# Changing a nanobody against a DUF2922 protein from Dialister

The nanobody covered a helical stretch of the target, a DUF2922 domain-containing protein from Dialister, along with neighbouring strand and loop residues. All structures and binding outcomes here came from computer prediction, and none was measured in an assay.

Target sequence: MAKKLQLVFKTAANTTSTVSIENAKEDLTLDEAKTAAAKILPVLTTKSGVEVISFEKAVLTTTTQEVLE

Starting nanobody: QVQLVESGGGLVQAGGSLRLACIASGRTIKDDFVAWFRQAPGKEREFVAAILGIVGLTYYGESVKGRFTISRDNAKNTVYLQMNRLKPEDTAVYFCAATETIYRDYYRAERWSFWGQGTQVTVSS

The predicted pose of the binder on its target:
């Protein structure tokens, strides 16, 4: 079952910057997402050059499908 | 300390594929950034791809985007590089590297703490 992880960050311009990870592991925990966010924050850039300043939230989306029988 | 051992190199014709493996020992590397670099004769080491194993976030050098895929198996403490549509200019020694922290200039080899010994990839025309 595929899971999509979105790490949402706040910029110095009070906008958001989102890092999306496809095929996130099935049992991802909040602590793992926070650890990843902390490691990613120093390397994030925006097209405008505005600094990314903080991690806001993690969103995990699970898509399921069922064949009706 | 972590030890990194590369495997899967060899000779392949242009247009072909190879899969490299980087097997880590000494500690788990899922919380590390793990990268592949390559070095052609007479050139500096060039960044190829990196992955943060804990969430699977990936980075690619421009020359390999769309052709190479980095992946991991955290249970096996292993990172893979799938190389498709290989060209003669992909010929190089491929090195696995790891570090706990990266910066915006992560494409520079000096930013990486631990290195494997490399595996040769040769792409013939």
């Amino acid at each position: 079952m595929a899971k999509k992880l979105q790490l949402v960050f706040k910029t110095a311009a009070n906008t958001t910057s989102t890092v999306s990870i496809e095929n996130a592991k099935e049992d991802l925990t909040l602590d793992e997402a926070k650890t990843a966010a902390a490691k990613i924050l120093p390397v994030l850039t925006t097209k405008s050059g505005v600094e990314v300043i903080s991690f806001e939230k993690a969103v995990l989306t699970t898509t399921t499908q069922e064949v009706l029988e | 300390q972590v030890q990194l051992v590369e495997s899967g190199g060899g000779l392949v014709q242009a247009g072909g594929s190879l899969r490299l493996a980087c097997i880590a020992s000494g500690r788990t590397i899922k919380d590390d950034f793990v990268a592949w670099f390559r070095q052609a004769p007479g050139k500096e080491r060039e960044f190829v791809a990196a992955i943060l194993g804990i969430v699977g976030l990936t980075y690619y050098g421009e020359s390999v985007k769309g052709r190479f895929t980095i992946s991991r198996d955290n249970a096996k403490n292993t990172v893979y590089l799938q190389m498709n549509r290989l060209k003669p200019e992909d010929t190089a020694v491929y090195f696995c590297a790891a570090t706990e922290t990266i910066y915006r200039d992560y494409y520079r080899a000096e930013r990486w703490s631990f290195w494997g010994q490399g595996t040769q990839v040769t792409v013939s025309s």

Numbering is sequential along each chain, rather than by an antibody scheme. At the start, the binder's CDR2 lay against target Leu5, Val19 and Ile21 in the strands and the helical stretch from Glu32 to Ile40. CDR1 met target Lys39, and CDR3 extended from there to Thr45 and Glu51.

Every change was to the binder. Each mutant was made from, and compared with, the best design so far, called the incumbent.

## Val55→Ala + Tyr59→Ala + Tyr103→Val + Arg104→Val

The predicted hold on the target was far looser. No reliable pose emerged. Val55 had rested on target Leu5, Ile21 and Ala36, while both tyrosines only grazed Val43. Shrinking Val55 may have left a cavity, and valine could not reproduce the salt bridge from Arg104 to target Glu51.

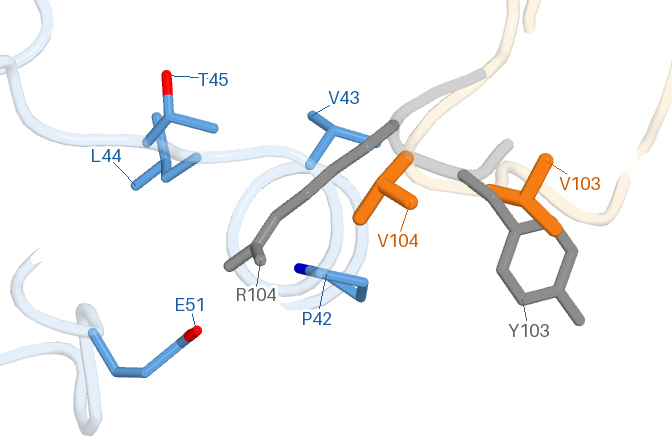
Arg104→Val and Tyr103→Val overlaid on the incumbent's pose near target Val43 and Glu51, with old side chains gray, new ones orange and target residues blue. Dashes in these pictures mark polar contacts in a single prediction; a bond that most other predictions lack is treated as absent in the text.

## Val55→Leu + Ile102→Val

Relative to the incumbent, predicted affinity fell sharply. The binder could not be placed with confidence, although both changes were conservative. Leucine may have fitted poorly among target Leu5, Ile21 and Ala36, or shortening Ile102 in CDR3 may have weakened its contact with Val43.

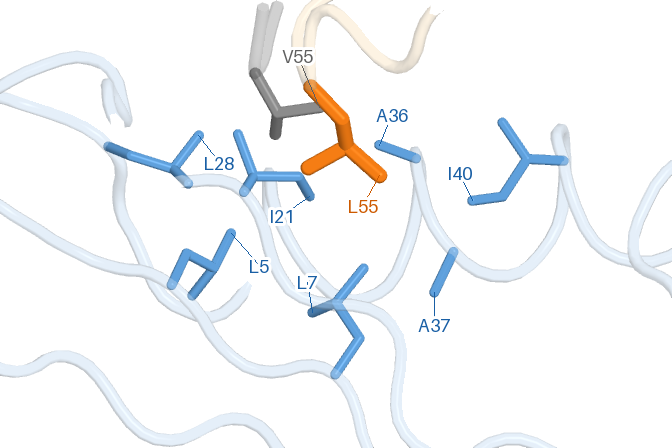
Val55→Leu beside target Leu5, Ile21 and Ala36.

## Asp31→Arg + Leu52→Asp + Tyr59→Asn + Tyr103→Ile

Under these changes, the modelled interface became much weaker. Its geometry was left uncertain. Leu52 had lain against target Ala36, Lys39 and Ile40, a largely nonpolar setting where burying aspartate would be costly. Arginine at 31 might also have repelled target Lys39, to which Asp31 had made a backbone hydrogen bond.

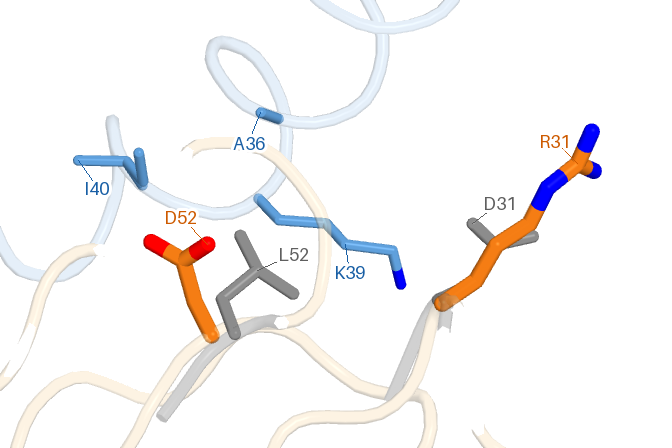
Asp31→Arg and Leu52→Asp overlaid on the incumbent's pose near target Ala36, Lys39 and Ile40.

## Thr101→Glu + Tyr103→Gly

The effect was a tighter predicted hold, and this mutant became the incumbent. Neither CDR3 residue gripped the target: position 101 still had no steady partner, and Gly103 only brushed Pro42 and Val43. However, the binder's Tyr59 and Tyr106 now pressed on target Val43, while Ile102 eased away. Glycine may have let the loop resettle, though neither change was tried alone.

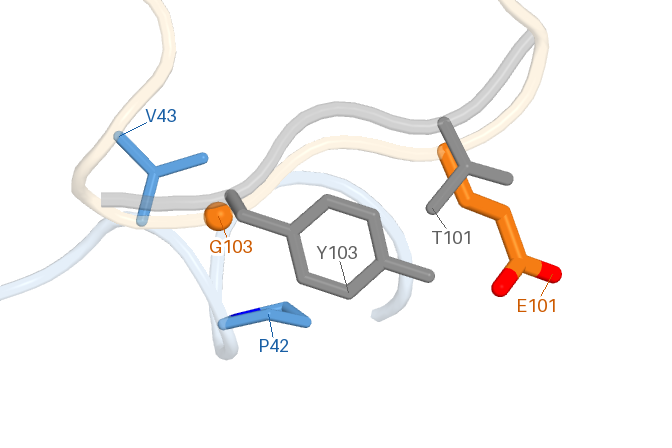
Tyr103→Gly and Thr101→Glu near target Pro42 and Val43.

## Asp31→Trp + Gly103→Asn

Consider this pair: expected affinity dropped steeply. No dependable complex was obtained. Tryptophan may have crowded CDR1 near target Lys39, and asparagine may have restricted CDR3 beside Pro42 and Val43, but the light earlier contacts did not settle the cause.

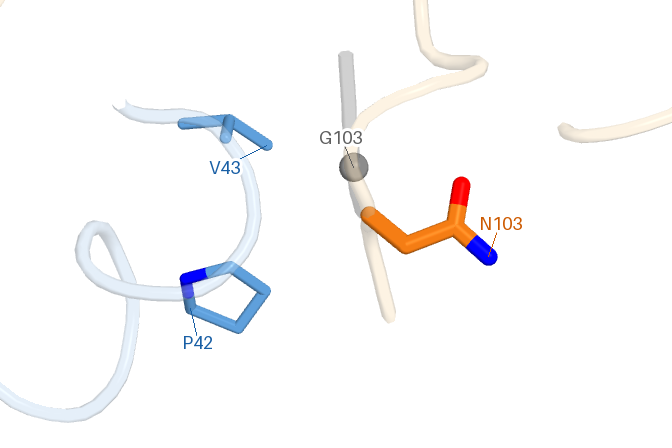
Gly103→Asn beside target Pro42 and Val43.

## Asp31→Thr + Phe33→Ile + Val55→Thr + Arg104→Pro

The interface was predicted to become far weaker. The pose was unresolved. Phe33 lost the ring that had leaned on target Lys39, and threonine brought a hydroxyl to Val55's greasy site. Proline could have distorted CDR3, and lacked the arginine group that had bonded to target Leu44 and Glu51.

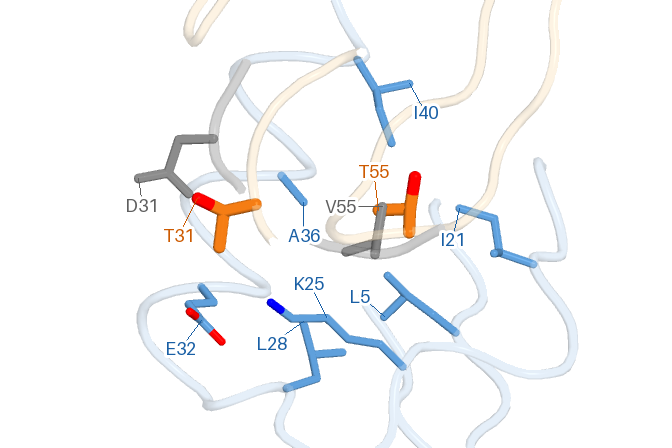
Val55→Thr and Asp31→Thr with target Leu5, Ile21, Glu32 and Ala36.

## Leu52→Trp + Leu57→Arg

The computed hold was much looser. No convincing placement was found. Both CDR2 leucines had touched target Ile40, with Leu57 also covering Val19 and Ile21. Extra bulk at 52 and a charge at 57 plausibly disrupted this hydrophobic patch.

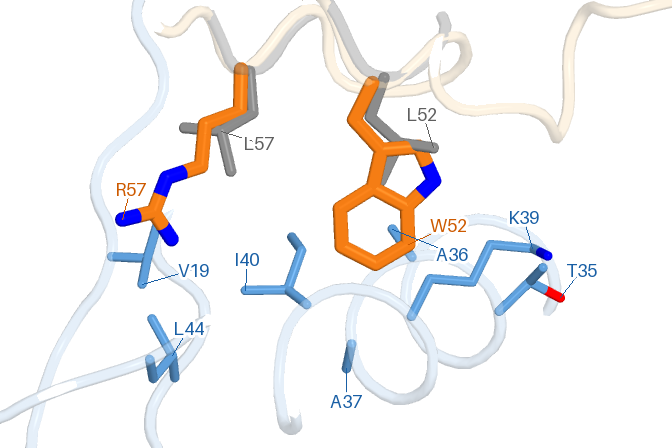
Leu52→Trp and Leu57→Arg overlaid on the incumbent's pose near target Val19, Ala36 and Ile40.

## Lys30→Thr + Leu52→Phe + Val55→Ile + Arg104→Tyr

Against the incumbent, predicted affinity was greatly lowered. The binding mode was again uncertain. Lys30 had only skimmed target Glu32, so likelier causes were the enlargement of both CDR2 residues around Ala36 and the loss of Arg104's polar contacts.

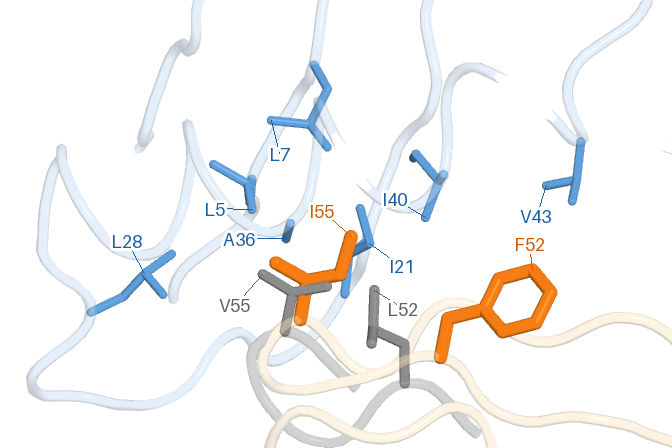
Val55→Ile and Leu52→Phe among target Leu5, Ile21, Ala36 and Ile40.

## Asp31→Asn + Leu57→Phe

Under this pair, the modelled interface became stronger, and both changes were carried forward. Asn31 kept the backbone hydrogen bond to target Lys39, and Phe57 held Val19 and Ile40 while releasing Ile21. Elsewhere, the binder's Phe33 reached target Val43, Ile54 met Lys39, and Glu101 formed a salt bridge with that lysine. The gain may have come from this broader settling.

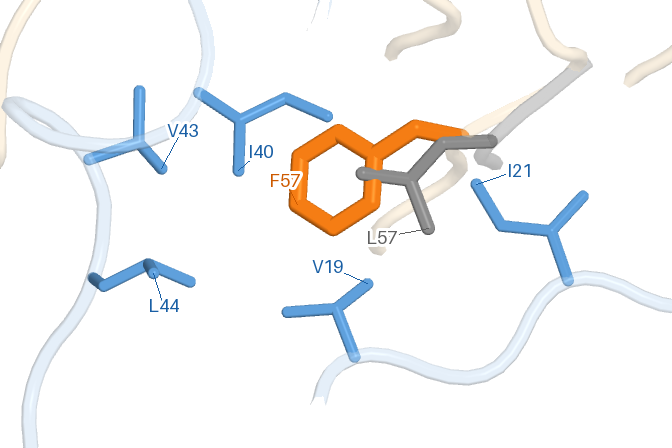
Leu57→Phe beside target Val19, Ile21 and Ile40.

## Phe33→Leu + Gly56→Leu + Gly103→Leu + Arg104→Tyr

The predicted hold loosened drastically. No trustworthy pose remained. Phe33 had spanned target Lys39 and Val43, and tyrosine at 104 could not form a salt bridge with Glu51. Replacing the glycines, which lightly touched target Ile21 and the Pro42–Val43 segment, may also have strained both loops.

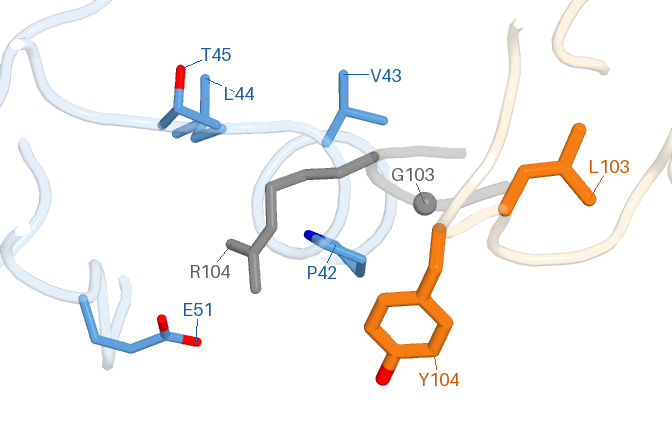
Arg104→Tyr and Gly103→Leu overlaid on the incumbent's pose near target Pro42, Val43 and Glu51.

## Ile54→Leu + Ser113→Glu

Expected affinity was neither clearly raised nor lowered, so the incumbent stayed. Leu54 retained target Glu32, Thr35 and Ala36 but let go of Lys39, suggesting that either isomer suited this part of the helix. Position 113 had no lasting target contact before or after.

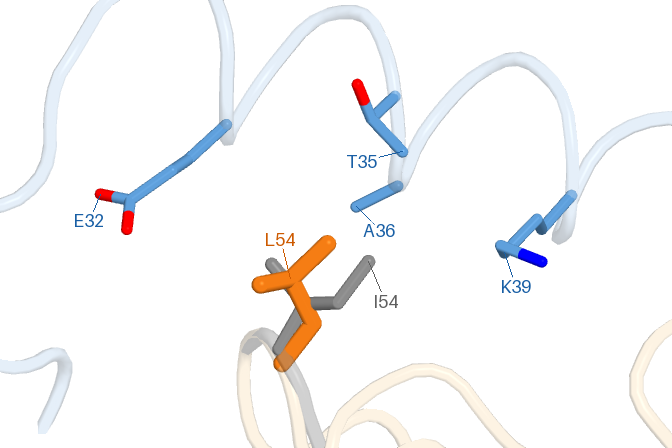
Ile54→Leu beside target Glu32, Thr35, Ala36 and Lys39.

## Val55→Lys + Tyr59→Val

With these changes, the computed interface became far weaker. The binder had no well-defined position. Lysine's charge was probably ill suited to target Leu5, Ile21 and Ala36, and valine may have been too short to replace Tyr59 on Val43.

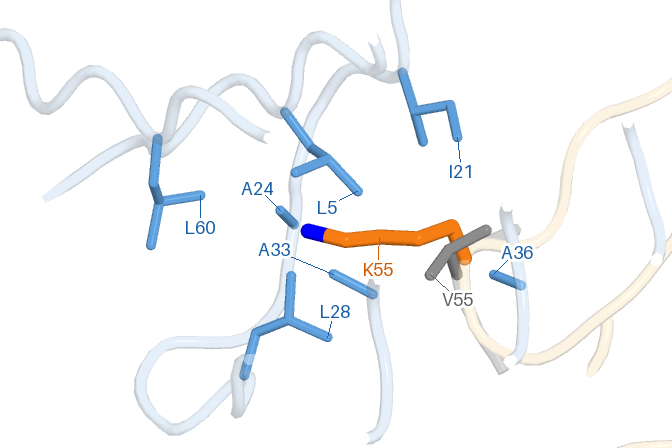
Val55→Lys overlaid on the incumbent's pose near target Leu5, Ile21 and Ala36.

## Leu52→Phe + Val55→Ile

The effect was a looser predicted hold. Both larger residues kept their target partners, and the binder's Phe33 and Phe57 gained Ile40 and Leu44, respectively. However, Asn31 lost its hydrogen bond to target Lys39, and Ile54 left Thr35 and Ala36. The added bulk seemed to lever neighbouring residues off the helix.

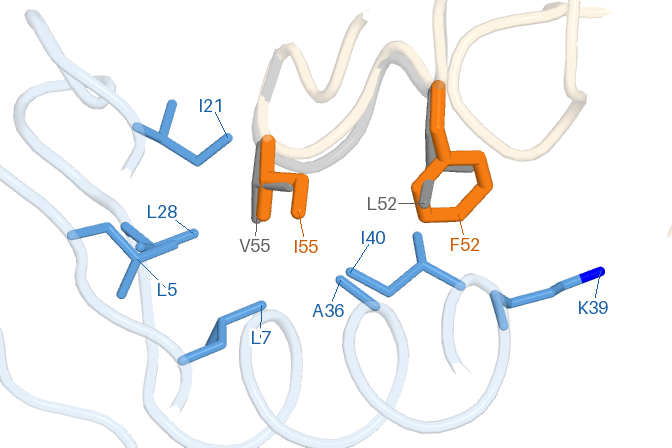
Val55→Ile and Leu52→Phe with target Leu5, Ile21, Ala36 and Ile40.

## Phe57→Tyr + Arg104→Ser

Relative to the incumbent, modelled affinity was lowered. Tyr57 added target Ile21 to Val19 and Ile40, but Ile54 slipped off Ala36. Ser104 kept only the main-chain hydrogen bond with target Pro42, giving up Val43, Leu44, Thr45 and Glu51. Serine may have been too small, or tyrosine's hydroxyl unwelcome on the nonpolar patch.

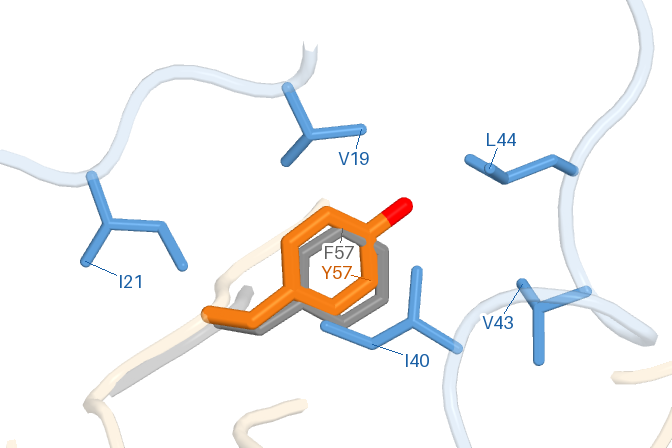
Phe57→Tyr beside target Val19, Ile21 and Ile40.

## Lys30→Ala + Leu52→Arg + Phe57→Leu + Arg104→Leu

The interface was expected to become much weaker. No credible pose was produced. Leucine had already served at 57, and Lys30 made little contact. Suspicion therefore fell on arginine at 52, facing target Ala36, Ile40 and the like-charged Lys39, and on the loss of a polar side chain at 104.

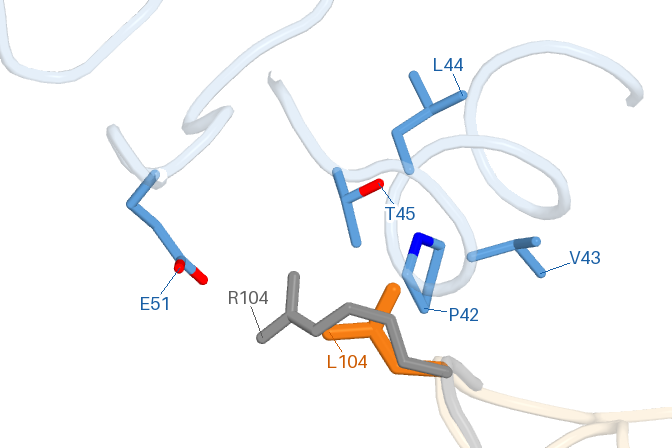
Arg104→Leu overlaid on the incumbent's pose near target Val43, Thr45 and Glu51.

## Phe33→Trp + Phe57→Leu + Ile102→Thr + Arg104→Asn

The predicted hold was tighter, and this mutant replaced the incumbent. Trp33 kept target Lys39 and Val43, added Ile40, and hydrogen-bonded to the Lys39 backbone, presumably through its ring NH. Leu57 regained target Ile21, Thr102 stayed peripheral, and Ile54 left Lys39.

Asn104 preserved the main-chain bond with target Pro42 and the packing on Val43 and Thr45, but lost the Leu44 hydrogen bond and Glu51 salt bridge. That bridge was thus dispensable here, although no single change could be credited with the gain.

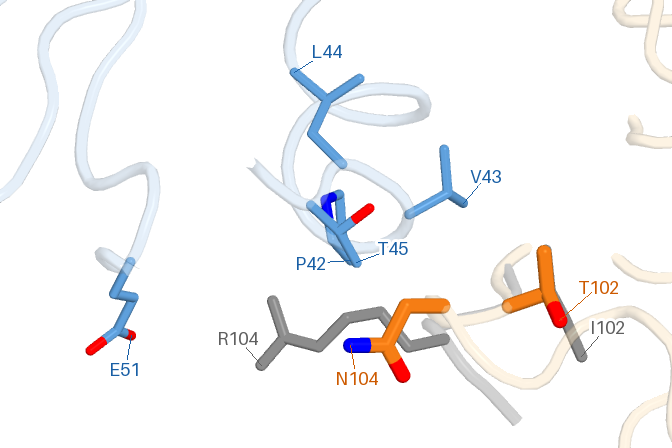
Arg104→Asn and Ile102→Thr near target Pro42, Val43, Thr45 and Glu51.

## The final design and what the target wants

The last incumbent was the best overall, with a confidently modelled interface and far better predicted binding than the start. It carried Asp31→Asn + Phe33→Trp + Thr101→Glu + Ile102→Thr + Tyr103→Gly + Arg104→Asn.

Final nanobody: QVQLVESGGGLVQAGGSLRLACIASGRTIKNDWVAWFRQAPGKEREFVAAILGIVGLTYYGESVKGRFTISRDNAKNTVYLQMNRLKPEDTAVYFCAATEETGNDYYRAERWSFWGQGTQVTVSS

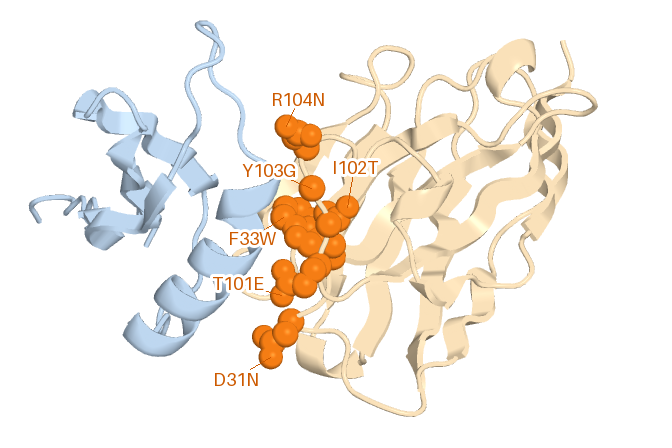
The final complex, with the target pale blue, the binder pale orange and side chains that differ from the start as orange spheres.

The predictions favored a closely fitted hydrophobic CDR2: Leu52 on target Ala36 and Ile40, Ile or Leu at 54 along the helix, Val55 on Leu5 and Ile21, and Leu or Phe at 57 on Val19 and Ile40.

Around target Lys39, they favored backbone hydrogen bonds from the binder's Asn31 and Glu100, a salt bridge from Glu101, and an aromatic residue at 33, finally tryptophan. Target Val43 was best covered by that ring together with Tyr59 and Tyr106. Beside them, the favored designs had glycine at 103 and a polar residue at 104, Asn or Arg, large enough to lie on target Val43 and Thr45.

Because changes always came in groups, the warnings remain inferences. The predictions argued against charges at binder positions 52, 55 and 57, resizing Leu52 or Val55, bulky residues at 31, and hydrophobic residues or proline at 104.